Scientist: How does a nanobody grip a site where acidic side chains sit beside greasy and small polar ones? Charge suits one part and could be wasted on the next.

Colleague: That is the problem here. The target is a helix-turn-helix transcriptional regulator from Amycolatopsis. Every structure and every binding effect we discuss is computed from models, and none has been tested by experiment.

Scientist: These are the two chains, each numbered sequentially from its first residue, so the nanobody numbers follow no antibody scheme.

Target: MFTEPAGVRIAGTRLRQLRKLTGSNLKTFAAQIGCSFQYLSQLERGTRKHVGPALFVRICDELEIARTQRRELIDESASEAAA

Starting nanobody: EVQLVESGGGVVQPGGSLRLSCAASGSTVSNNRLAWYRQAPGKQRELVALIRRRGSITSADSVKGRFTISRVNAKDTVYLQMNSLRPEDTALYYCYMLEFRPTGPSPYWGQGTLVTVSS

Predicted starting complex, target first:
Amino acid sequence: MFTEPAGVRIAGTRLRQLRKLTGSNLKTFAAQIGCSFQYLSQLERGTRKHVGPALFVRICDELEIARTQRRELIDESASEAAA
Amino acid sequence: EVQLVESGGGVVQPGGSLRLSCAASGSTVSNNRLAWYRQAPGKQRELVALIRRRGSITSADSVKGRFTISRVNAKDTVYLQMNSLRPEDTALYYCYMLEFRPTGPSPYWGQGTLVTVSS
């Protein structure tokens, strides 16, 4: 079970929408979740597509979304290249 | 209609104290995200302190040990106690609430209350 090919493929546009609702700019939100604002910007813009499971949990926690809403941040269409 | 009304701003000497209040109407402060932000002239709005739905708090480094956010759910009010005020704390202070509803989160901003720390 080790060496999974990727972490969570994040829905960057939805992440940006939810982050803006927290009232935080990129710098502030990145500090809350423990990453650089450049890394967060890459996730939001889609130039970086995957995030590790631990950071994904911190993102969801800082967004304060329910567990049933976490899949809104997962880009399920991203596996379409295999379909 | 959800409204946030700030009060308690004013002019104070360096080293002084102020307590800002933010009264919510049309909603409650329980189980929602509350924050205080500030914006000085010519600067970007910045977080001062927040209290999460479950009660954990984050404060900006520049105000740690001096400012304390709290809320009183029975009064639907959030507070910012500001001690040891400095001239650089001069800003328009905004109350913010992110309300979590089944249809998704909804943001609300107050109109702001001015704090001036005069030398």
């Amino acid at each position: 079970m080790f060496t999974e090919p990727a972490g969570v493929r994040i829905a960057g546009t939805r992440l940006r929408q939810l982050r803006k609702l927290t009232g935080s700019n990129l710098k502030t939100f990145a500090a809350q979740i423990g990453c650089s604002f450049q890394y967060l910007s890459q996730l939001e813009r889609g130039t970086r597509k995957h995030v590790g499971p631990a950071l994904f949990v911190r993102i969801c926690d800082e967004l304060e979304i329910a567990r049933t809403q976490r899949r809104e941040l997962i880009d399920e269409s991203a596996s379409e290249a295999a379909a | 209609e959800v409204q946030l009304v700030e009060s308690g701003g004013g002019v104070v000497q360096p080293g002084g104290s102020l307590r800002l209040s933010c009264a919510a109407s049309g909603s409650t402060v329980s189980n929602n995200r509350l924050a205080w932000y500030r914006q000085a002239p010519g600067k970007q709005r910045e977080l001062v302190a927040l209290i999460r739905r479950r009660g954990s708090i984050t404060s900006a480094d520049s105000v740690k040990g001096r400012f304390t956010i709290s809320r009183v759910n029975a009064k639907d009010t959030v507070y910012l106690q500001m001690n040891s005020l400095r001239p650089e704390d001069t800003a328009l202070y905004y109350c913010y609430m992110l309300e979590f509803r089944p249809t998704g989160p909804s943001p609300y901003w107050g109109q702001g209350t001015l704090v001036t720390v005069s030398s």

Colleague: On the target, Glu62 and Glu64 supply the acid, with Leu63 and Ile65 alongside. Leu18, Leu21, Thr22, Thr28 and Gln32 lie on helices, and Gly23 in a loop. The starting nanobody is the first incumbent. Its Arg33 in CDR1 and Arg52 in CDR2 form salt bridges in the acidic region, while Leu98, Pro105 and Pro107 in CDR3 pack on Leu21.

Scientist: Take R53K in CDR2 with P105L in CDR3. How does that design do?

Colleague: It is predicted to bind far more weakly, so the incumbent stays. Arg53 hydrogen-bonds to target Glu64 through both its side chain and its backbone, and Pro105 packs on Leu21. With both mutations, the model reaches no binding arrangement it can trust. Lysine keeps the positive charge and leucine stays nonpolar, so the contacts don't explain so large a drop.

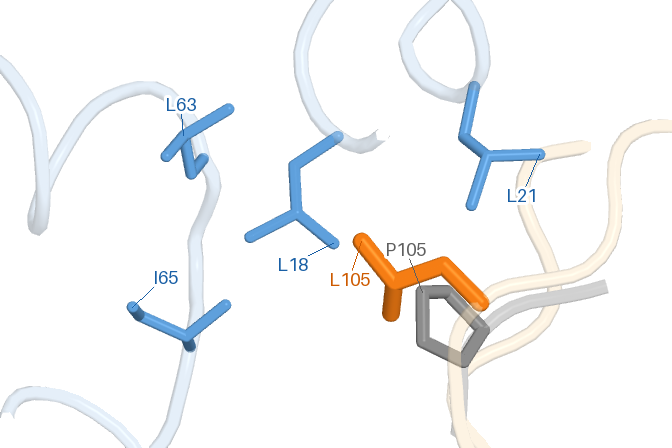
P105L laid onto the earlier design's pose, with the old side chain in gray, the new one in orange, and target residues including Leu18, Leu21 and Ile65 in blue. Throughout, dashed lines are the polar contacts of just the one model drawn; the text goes by what most predictions agree on, which may be fewer bonds.

Scientist: Next, R52P in CDR2 together with Y96W, L98M and P107M in CDR3?

Colleague: Computed binding goes down sharply, and the incumbent is kept. Arg52 has a salt bridge with Glu62 and a hydrogen bond to Gln32; proline can supply neither, which is a plausible part of the loss. Tyr96 hydrogen-bonds to the backbone of Leu21, while Leu98 and Pro107 pack on that leucine. No reliable new pose emerges, so the four effects can't be separated.

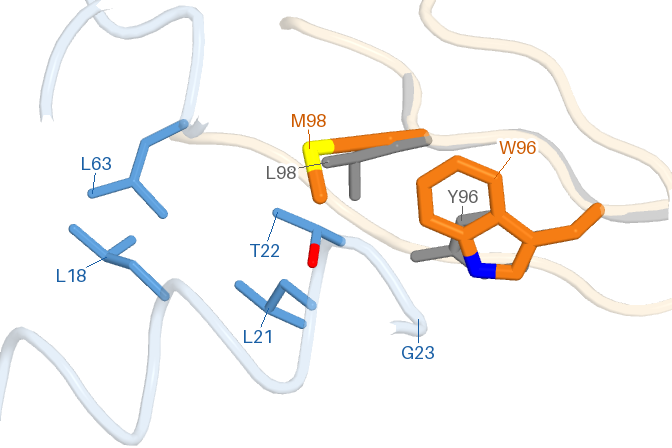
L98M and Y96W laid onto the earlier design's pose, near target Leu21, Thr22 and Gly23.

Scientist: What about R33Y in CDR1 with R54L in CDR2?

Colleague: This design heavily underperforms in silico and is dropped. Arg33 forms salt bridges with Glu62 and Glu64 and hydrogen-bonds to the backbone of Glu62, whereas Arg54 only grazes Glu64. Both mutations remove positive charge beside acidic residues, which probably hurts. The modelled complex is too uncertain to show what Tyr33 or Leu54 does instead.

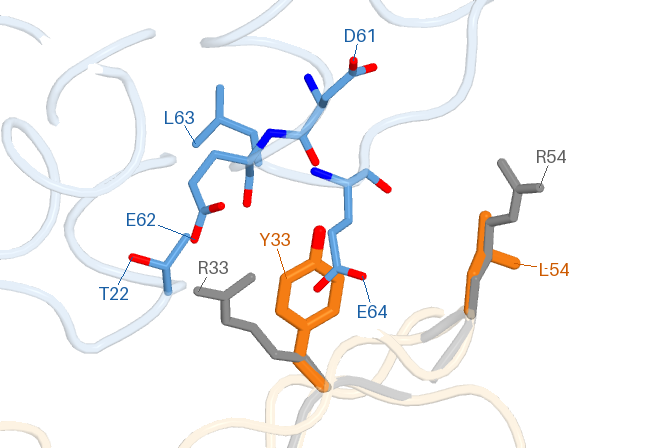
R33Y and R54L laid onto the earlier design's pose, near target Glu62 and Glu64.

Scientist: And R54S and T58N in CDR2, with F100Y and P107E in CDR3?

Colleague: The combination is predicted to be severely damaging, leaving the incumbent in place. Thr58 hydrogen-bonds to Gln32, Phe100 packs on Glu64, and Pro107 packs on Leu21. P107E points a charged side chain at greasy Leu21, a likely mismatch, but the prediction offers no dependable pose and no way to apportion blame among the four.

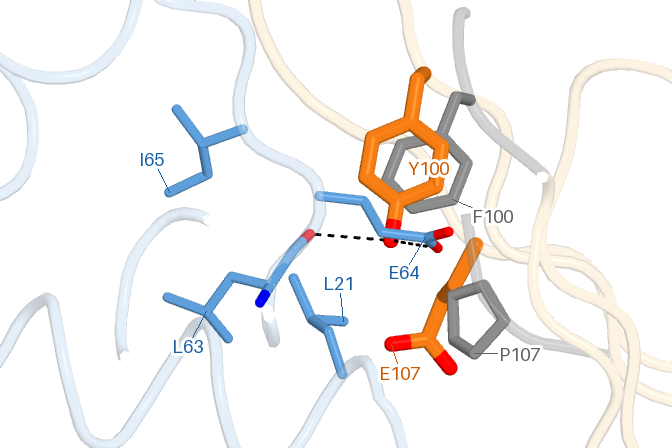
F100Y and P107E, with target Leu21, Leu63, Glu64 and Ile65.

Scientist: Now L50T in CDR2 and F100Y in CDR3, without the others?

Colleague: This one is a better predicted binder and becomes the incumbent, carrying both mutations forward. Leu50 has only a marginal contact with Glu62, and Thr50 has no lasting one. Phe100 packs on Glu64; Tyr100 keeps that packing and adds hydrogen bonds to Glu64 and to the backbone of Leu63. The added hydroxyl likely helps, though L50T changes alongside it. There is a cost too: framework Tyr37 loses its hydrogen bonds to the backbones of Thr22 and Gly23.

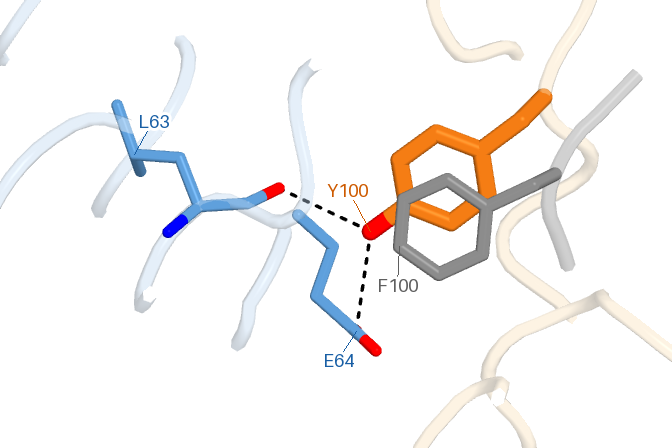
F100Y, with target Leu63 and Glu64.

Scientist: On that incumbent, what do R52K in CDR2 and P102G, T103Q and P107G in CDR3 do together?

Colleague: Together they make a poorer predicted binder, so none is kept. Lys52 holds on to Arg52's salt bridge with Glu62 and its packing on Glu64. The visible losses are in CDR3: Pro102's backbone hydrogen bond to Gln69 disappears, and Gly107 hardly reaches Leu21, where Pro107 packs. Glycine has no side chain to pack with, a probable contributor. Residue 103 matters little to the contacts in either form.

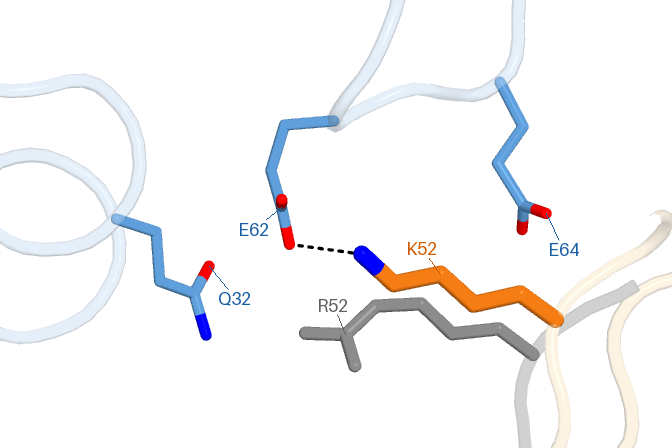
R52K, with target Gln32, Glu62 and Glu64.

Scientist: Then R33K in CDR1, with Y100N, R101Y and P102A in CDR3?

Colleague: Predicted binding falls a long way, and the incumbent is unchanged. Arg33 now packs on Thr22 and pairs with Glu64. Tyr100 bonds to Glu64 and to the backbone of Leu63, and Pro102's backbone reaches Gln69; Arg101 touches Gln69 only lightly. Asn100 gives up an aromatic ring, which may matter, but with no trustworthy pose the individual effects stay hidden.

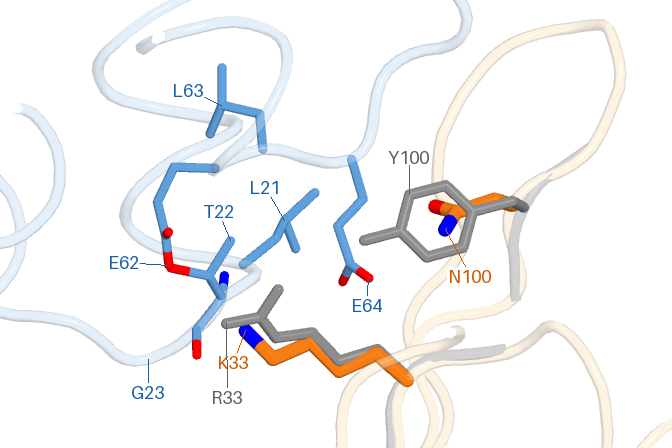
R33K and Y100N laid onto the earlier design's pose, near target Thr22, Leu63 and Glu64.

Scientist: How about R53Y in CDR2 with P102V, P105Y and P107Y in CDR3?

Colleague: It is predicted to bind much more weakly and goes no further. Arg53 makes its two hydrogen bonds to Glu64, Pro105 packs on Leu18, and Pro107 on Leu21. Tyr53 lacks arginine's positive charge next to that glutamate, a reasonable suspect. Three CDR3 prolines change as well, and the model cannot place the result with confidence.

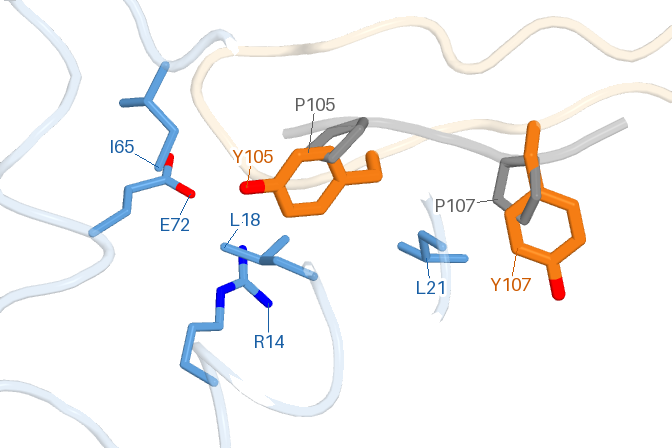
P105Y and P107Y, with target Leu18, Leu21 and Ile65.

Scientist: And R53Y again, this time with R101T, G104H and P105K in CDR3?

Colleague: In silico it falls far short of the incumbent, which remains. The positive charge at 53 is lost again, while P105K puts a new one where Pro105 packs on greasy Leu18. Either could plausibly hurt. Arg101 and Gly104 contribute little or nothing to the modelled contacts beforehand, and the new design has no pose firm enough to interpret.

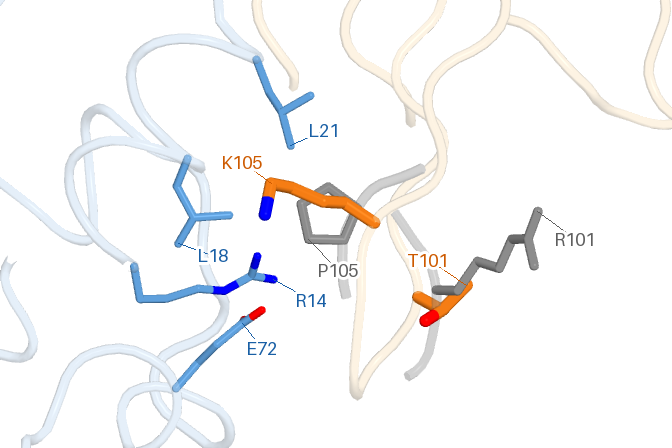
P105K and R101T laid onto the earlier design's pose, near target Leu18, Leu21 and Glu72.

Scientist: What if R33K in CDR1 and R54N in CDR2 join Y100R and P105V in CDR3?

Colleague: Computed binding drops steeply, and all four mutations are discarded. Lys33 keeps a positive charge, so charge alone may not be enough at that position. Y100R removes the aromatic ring that packs on Glu64 and the hydroxyl that takes part in hydrogen bonding. That may contribute, but the predicted complex is again unsettled.

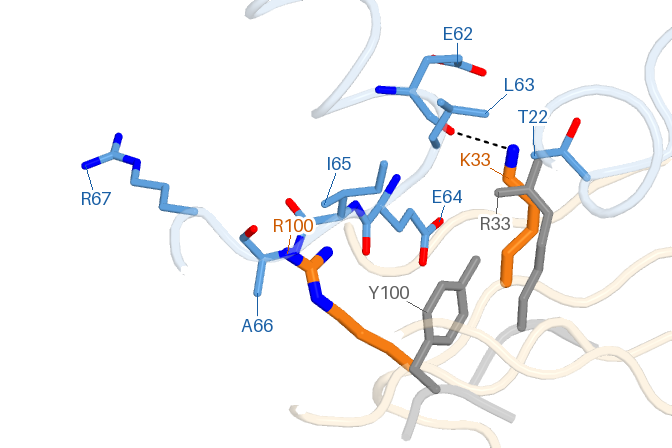
R33K and Y100R, with target Glu62, Leu63 and Glu64.

Scientist: Consider R53K and T58Y, both in CDR2.

Colleague: The pair outperforms the incumbent in silico and replaces it. Lys53 reproduces every contact of Arg53: packing on Glu64, a side-chain hydrogen bond to that residue's backbone, and one from its own backbone. Thr58 has no steady contact in the outgoing design, whereas Tyr58 packs on Thr28. That larger surface is a likely benefit. The backbone of Arg54 also gains a hydrogen bond to Glu64.

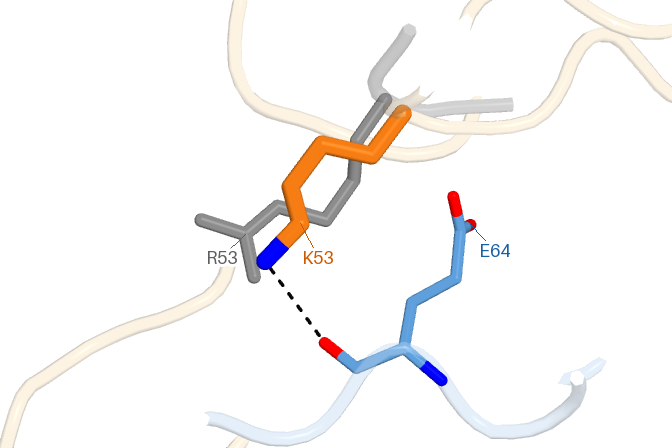
R53K, with target Glu64.

Scientist: With those two on board, what do Y100F and P105V in CDR3 do?

Colleague: They are predicted to weaken binding, so Tyr100 and Pro105 stay. Phe100 still packs on Glu64 but loses the hydrogen bond to the backbone of Leu63, as expected without a hydroxyl. Val105 only brushes Leu18 and Leu21, where Pro105 packs, and Arg54's backbone bond to Glu64 goes too. The prediction doesn't say which change costs more.

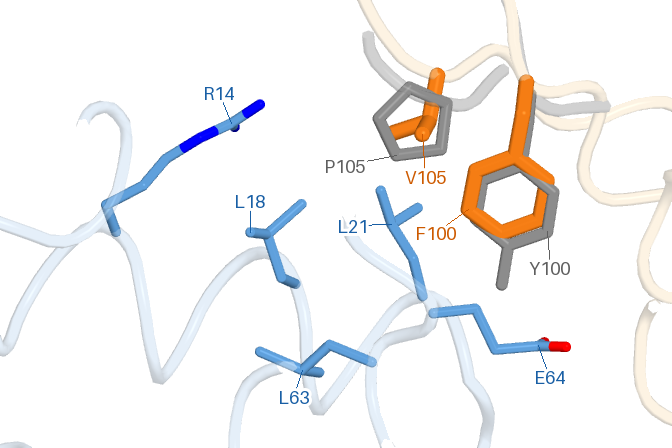
Y100F and P105V, with target Leu18, Leu21, Leu63 and Glu64.

Scientist: Next, S30R in CDR1, R52K and R54K in CDR2, and P105L in CDR3?

Colleague: The four together are predicted to be advantageous, and all enter the incumbent. Lys52 keeps the salt bridge with Glu62 but not Arg52's packing. Lys54 keeps only its backbone bond to Glu64, giving up Arg54's salt bridges with Glu62 and Glu64. In CDR3, Leu105 moves from Leu18 and Leu21 to Ile65, and Tyr100 now packs on Leu63 and Ile65 as well. That extra nonpolar contact may outweigh the lost charge pairing. Residue 30 has no steady contact before or after.

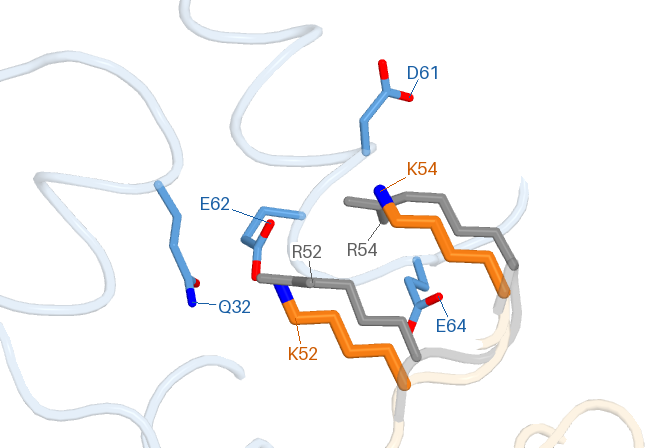
R52K and R54K, with target Asp61, Glu62 and Glu64.

Scientist: Try Y58L in CDR2 with Y100A in CDR3.

Colleague: Predicted binding is weaker, and the incumbent holds. Leu58 merely skims Thr28, on which Tyr58 packs. Ala100 loses the hydrogen bond to the backbone of Leu63 and the packing on Leu63 and Ile65, leaving a faint touch on Glu64. Two aromatic side chains shrink at once, the likely reason. A new hydrogen bond from Lys52 to Gln32 doesn't make up for it.

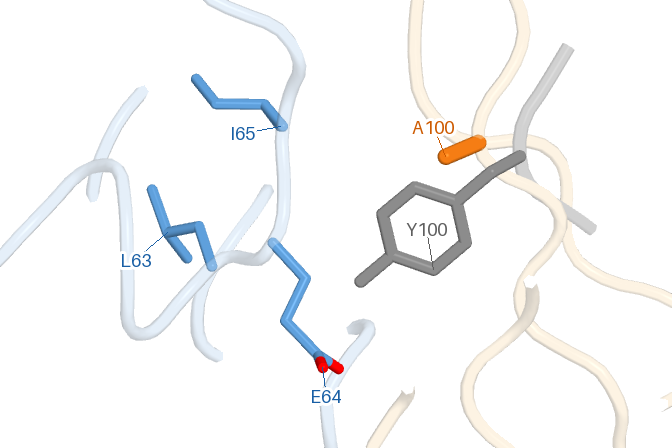
Y100A, with target Leu63, Glu64 and Ile65.

Scientist: What about Y100R and L105I, both in CDR3?

Colleague: This is a poorer predicted binder, so both mutations are rejected. Arg100 finds a salt bridge with Glu72 and packs on Ile65 and Gln69, but it gives up Tyr100's hydrogen bond to the backbone of Leu63. Ile105 packs on Leu18 and Leu21 instead of Ile65. The new charge pair apparently doesn't repay what is lost, though the two mutations can't be untangled.

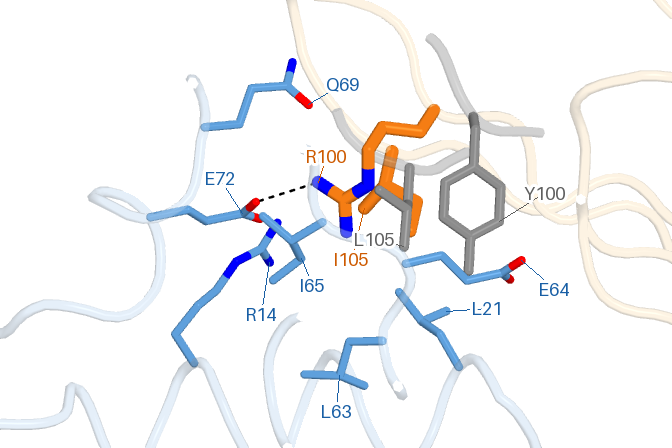
Y100R and L105I, with target Leu63, Ile65 and Glu72.

Scientist: And K52R in CDR2 with Y100F in CDR3?

Colleague: It does far worse than the incumbent in the predictions. Arg52 keeps the salt bridge with Glu62 and even regains packing on Glu64. Phe100 packs on Glu64, Ile65 and Gln69 but again lacks the hydrogen bond to the backbone of Leu63. That loss is a plausible factor, yet the contacts alone don't account for so large a fall.

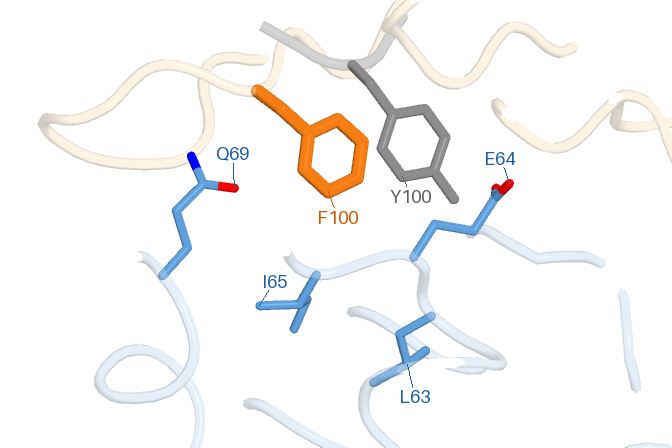
Y100F, with target Leu63, Glu64, Ile65 and Gln69.

Scientist: K52Y and K53Y, side by side in CDR2?

Colleague: Predicted to be highly damaging, and not adopted. Lys52 forms the salt bridge with Glu62, and Lys53 makes two hydrogen bonds to Glu64. Tyrosine brings no positive charge to either acidic neighbor, which probably hurts, but no convincing pose shows where the new rings go.

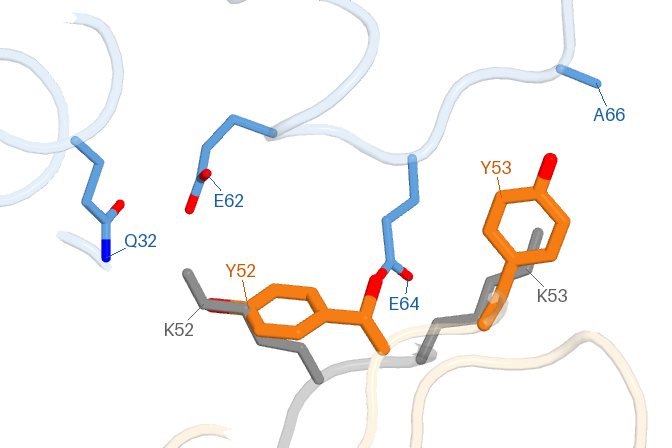
K52Y and K53Y, with target Glu62 and Glu64.

Scientist: R33K in CDR1, Y58D in CDR2, and L98N and R101Y in CDR3?

Colleague: The incumbent survives easily, because this design has much weaker computed binding. Arg33 pairs with Glu64 and hydrogen-bonds to the backbone of Glu62; Tyr58 packs on Thr28; Leu98 packs on Leu21 and Thr22; Arg101's backbone bonds to Gln69. L98N places a polar group against greasy Leu21, a likely penalty. Once more, the model gives no solid pose for dividing the damage.

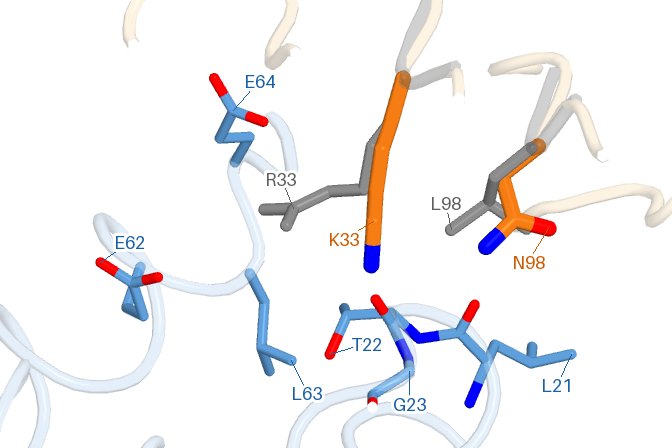
R33K and L98N laid onto the earlier design's pose, near target Leu21, Thr22 and Glu64.

Scientist: K53H in CDR2 with Y100R in CDR3?

Colleague: Predicted binding is far weaker, and the incumbent stands. His53 still packs on Glu64 and hydrogen-bonds to it. Arg100 bonds to the backbone of Glu64 but loses Tyr100's contacts with Leu63 and Ile65, a probable part of the cost. The backbone bonds from Lys54 to Glu64 and from Arg101 to Gln69 vanish as well. Even so, the size of the drop isn't fully explained.

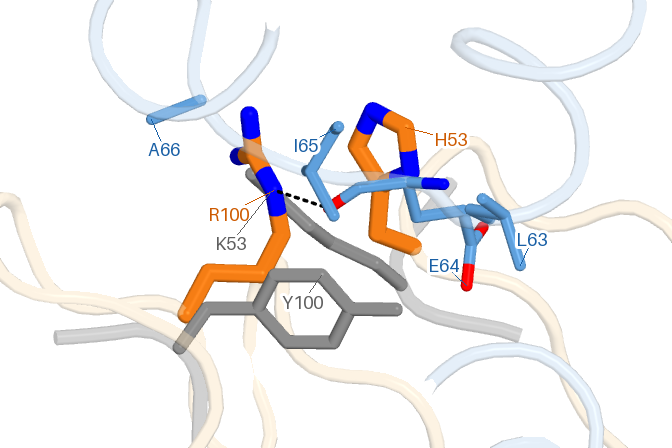
Y100R and K53H, with target Leu63, Glu64 and Ile65.

Scientist: Which design is best overall?

Colleague: The one that adds S30R, R52K, R54K and P105L to L50T, F100Y, R53K and T58Y. It is predicted to bind far more tightly than the starting nanobody, and its modelled interface is confident.

Best design: EVQLVESGGGVVQPGGSLRLSCAASGSTVRNNRLAWYRQAPGKQRELVATIKKKGSIYSADSVKGRFTISRVNAKDTVYLQMNSLRPEDTALYYCYMLEYRPTGLSPYWGQGTLVTVSS

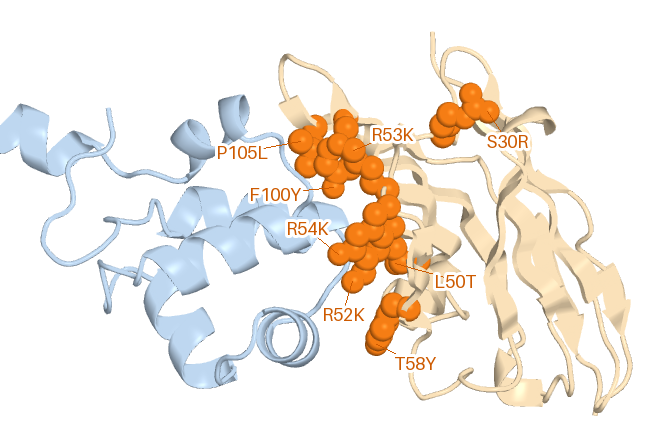
The whole final complex, with the target in pale blue, the binder in pale orange, and the side chains that differ from the start as orange spheres.

Scientist: So what does this target want from a binder?

Colleague: The predictions favor positive charge facing Glu62 and Glu64. Keep Arg33: designs with tyrosine or lysine there all fare far worse, though always with other mutations. At 52, both lysine and arginine hold the salt bridge, while designs with proline or tyrosine do badly. At 53, lysine matches arginine's contacts; tyrosine and histidine appear only in much weaker designs.

Scientist: And CDR3?

Colleague: Tyr100 has the most consistent support. It combines an aromatic ring with a hydrogen bond to the backbone of Leu63, and replacing it with phenylalanine, alanine, arginine or asparagine never gives a better design. Near Leu21, favor nonpolar Leu98 and Pro107, and avoid charged or polar replacements. Keep Pro102, whose backbone reaches Gln69.

Scientist: Which lessons are less certain?

Colleague: Position 105 depends on context: leucine appears in a much weaker early design and in the best one, where it packs on Ile65. Tyr58 suits Thr28, and smaller or acidic replacements do worse, but always in company. No mutation is tested alone, so these are leanings to check by experiment, one position at a time.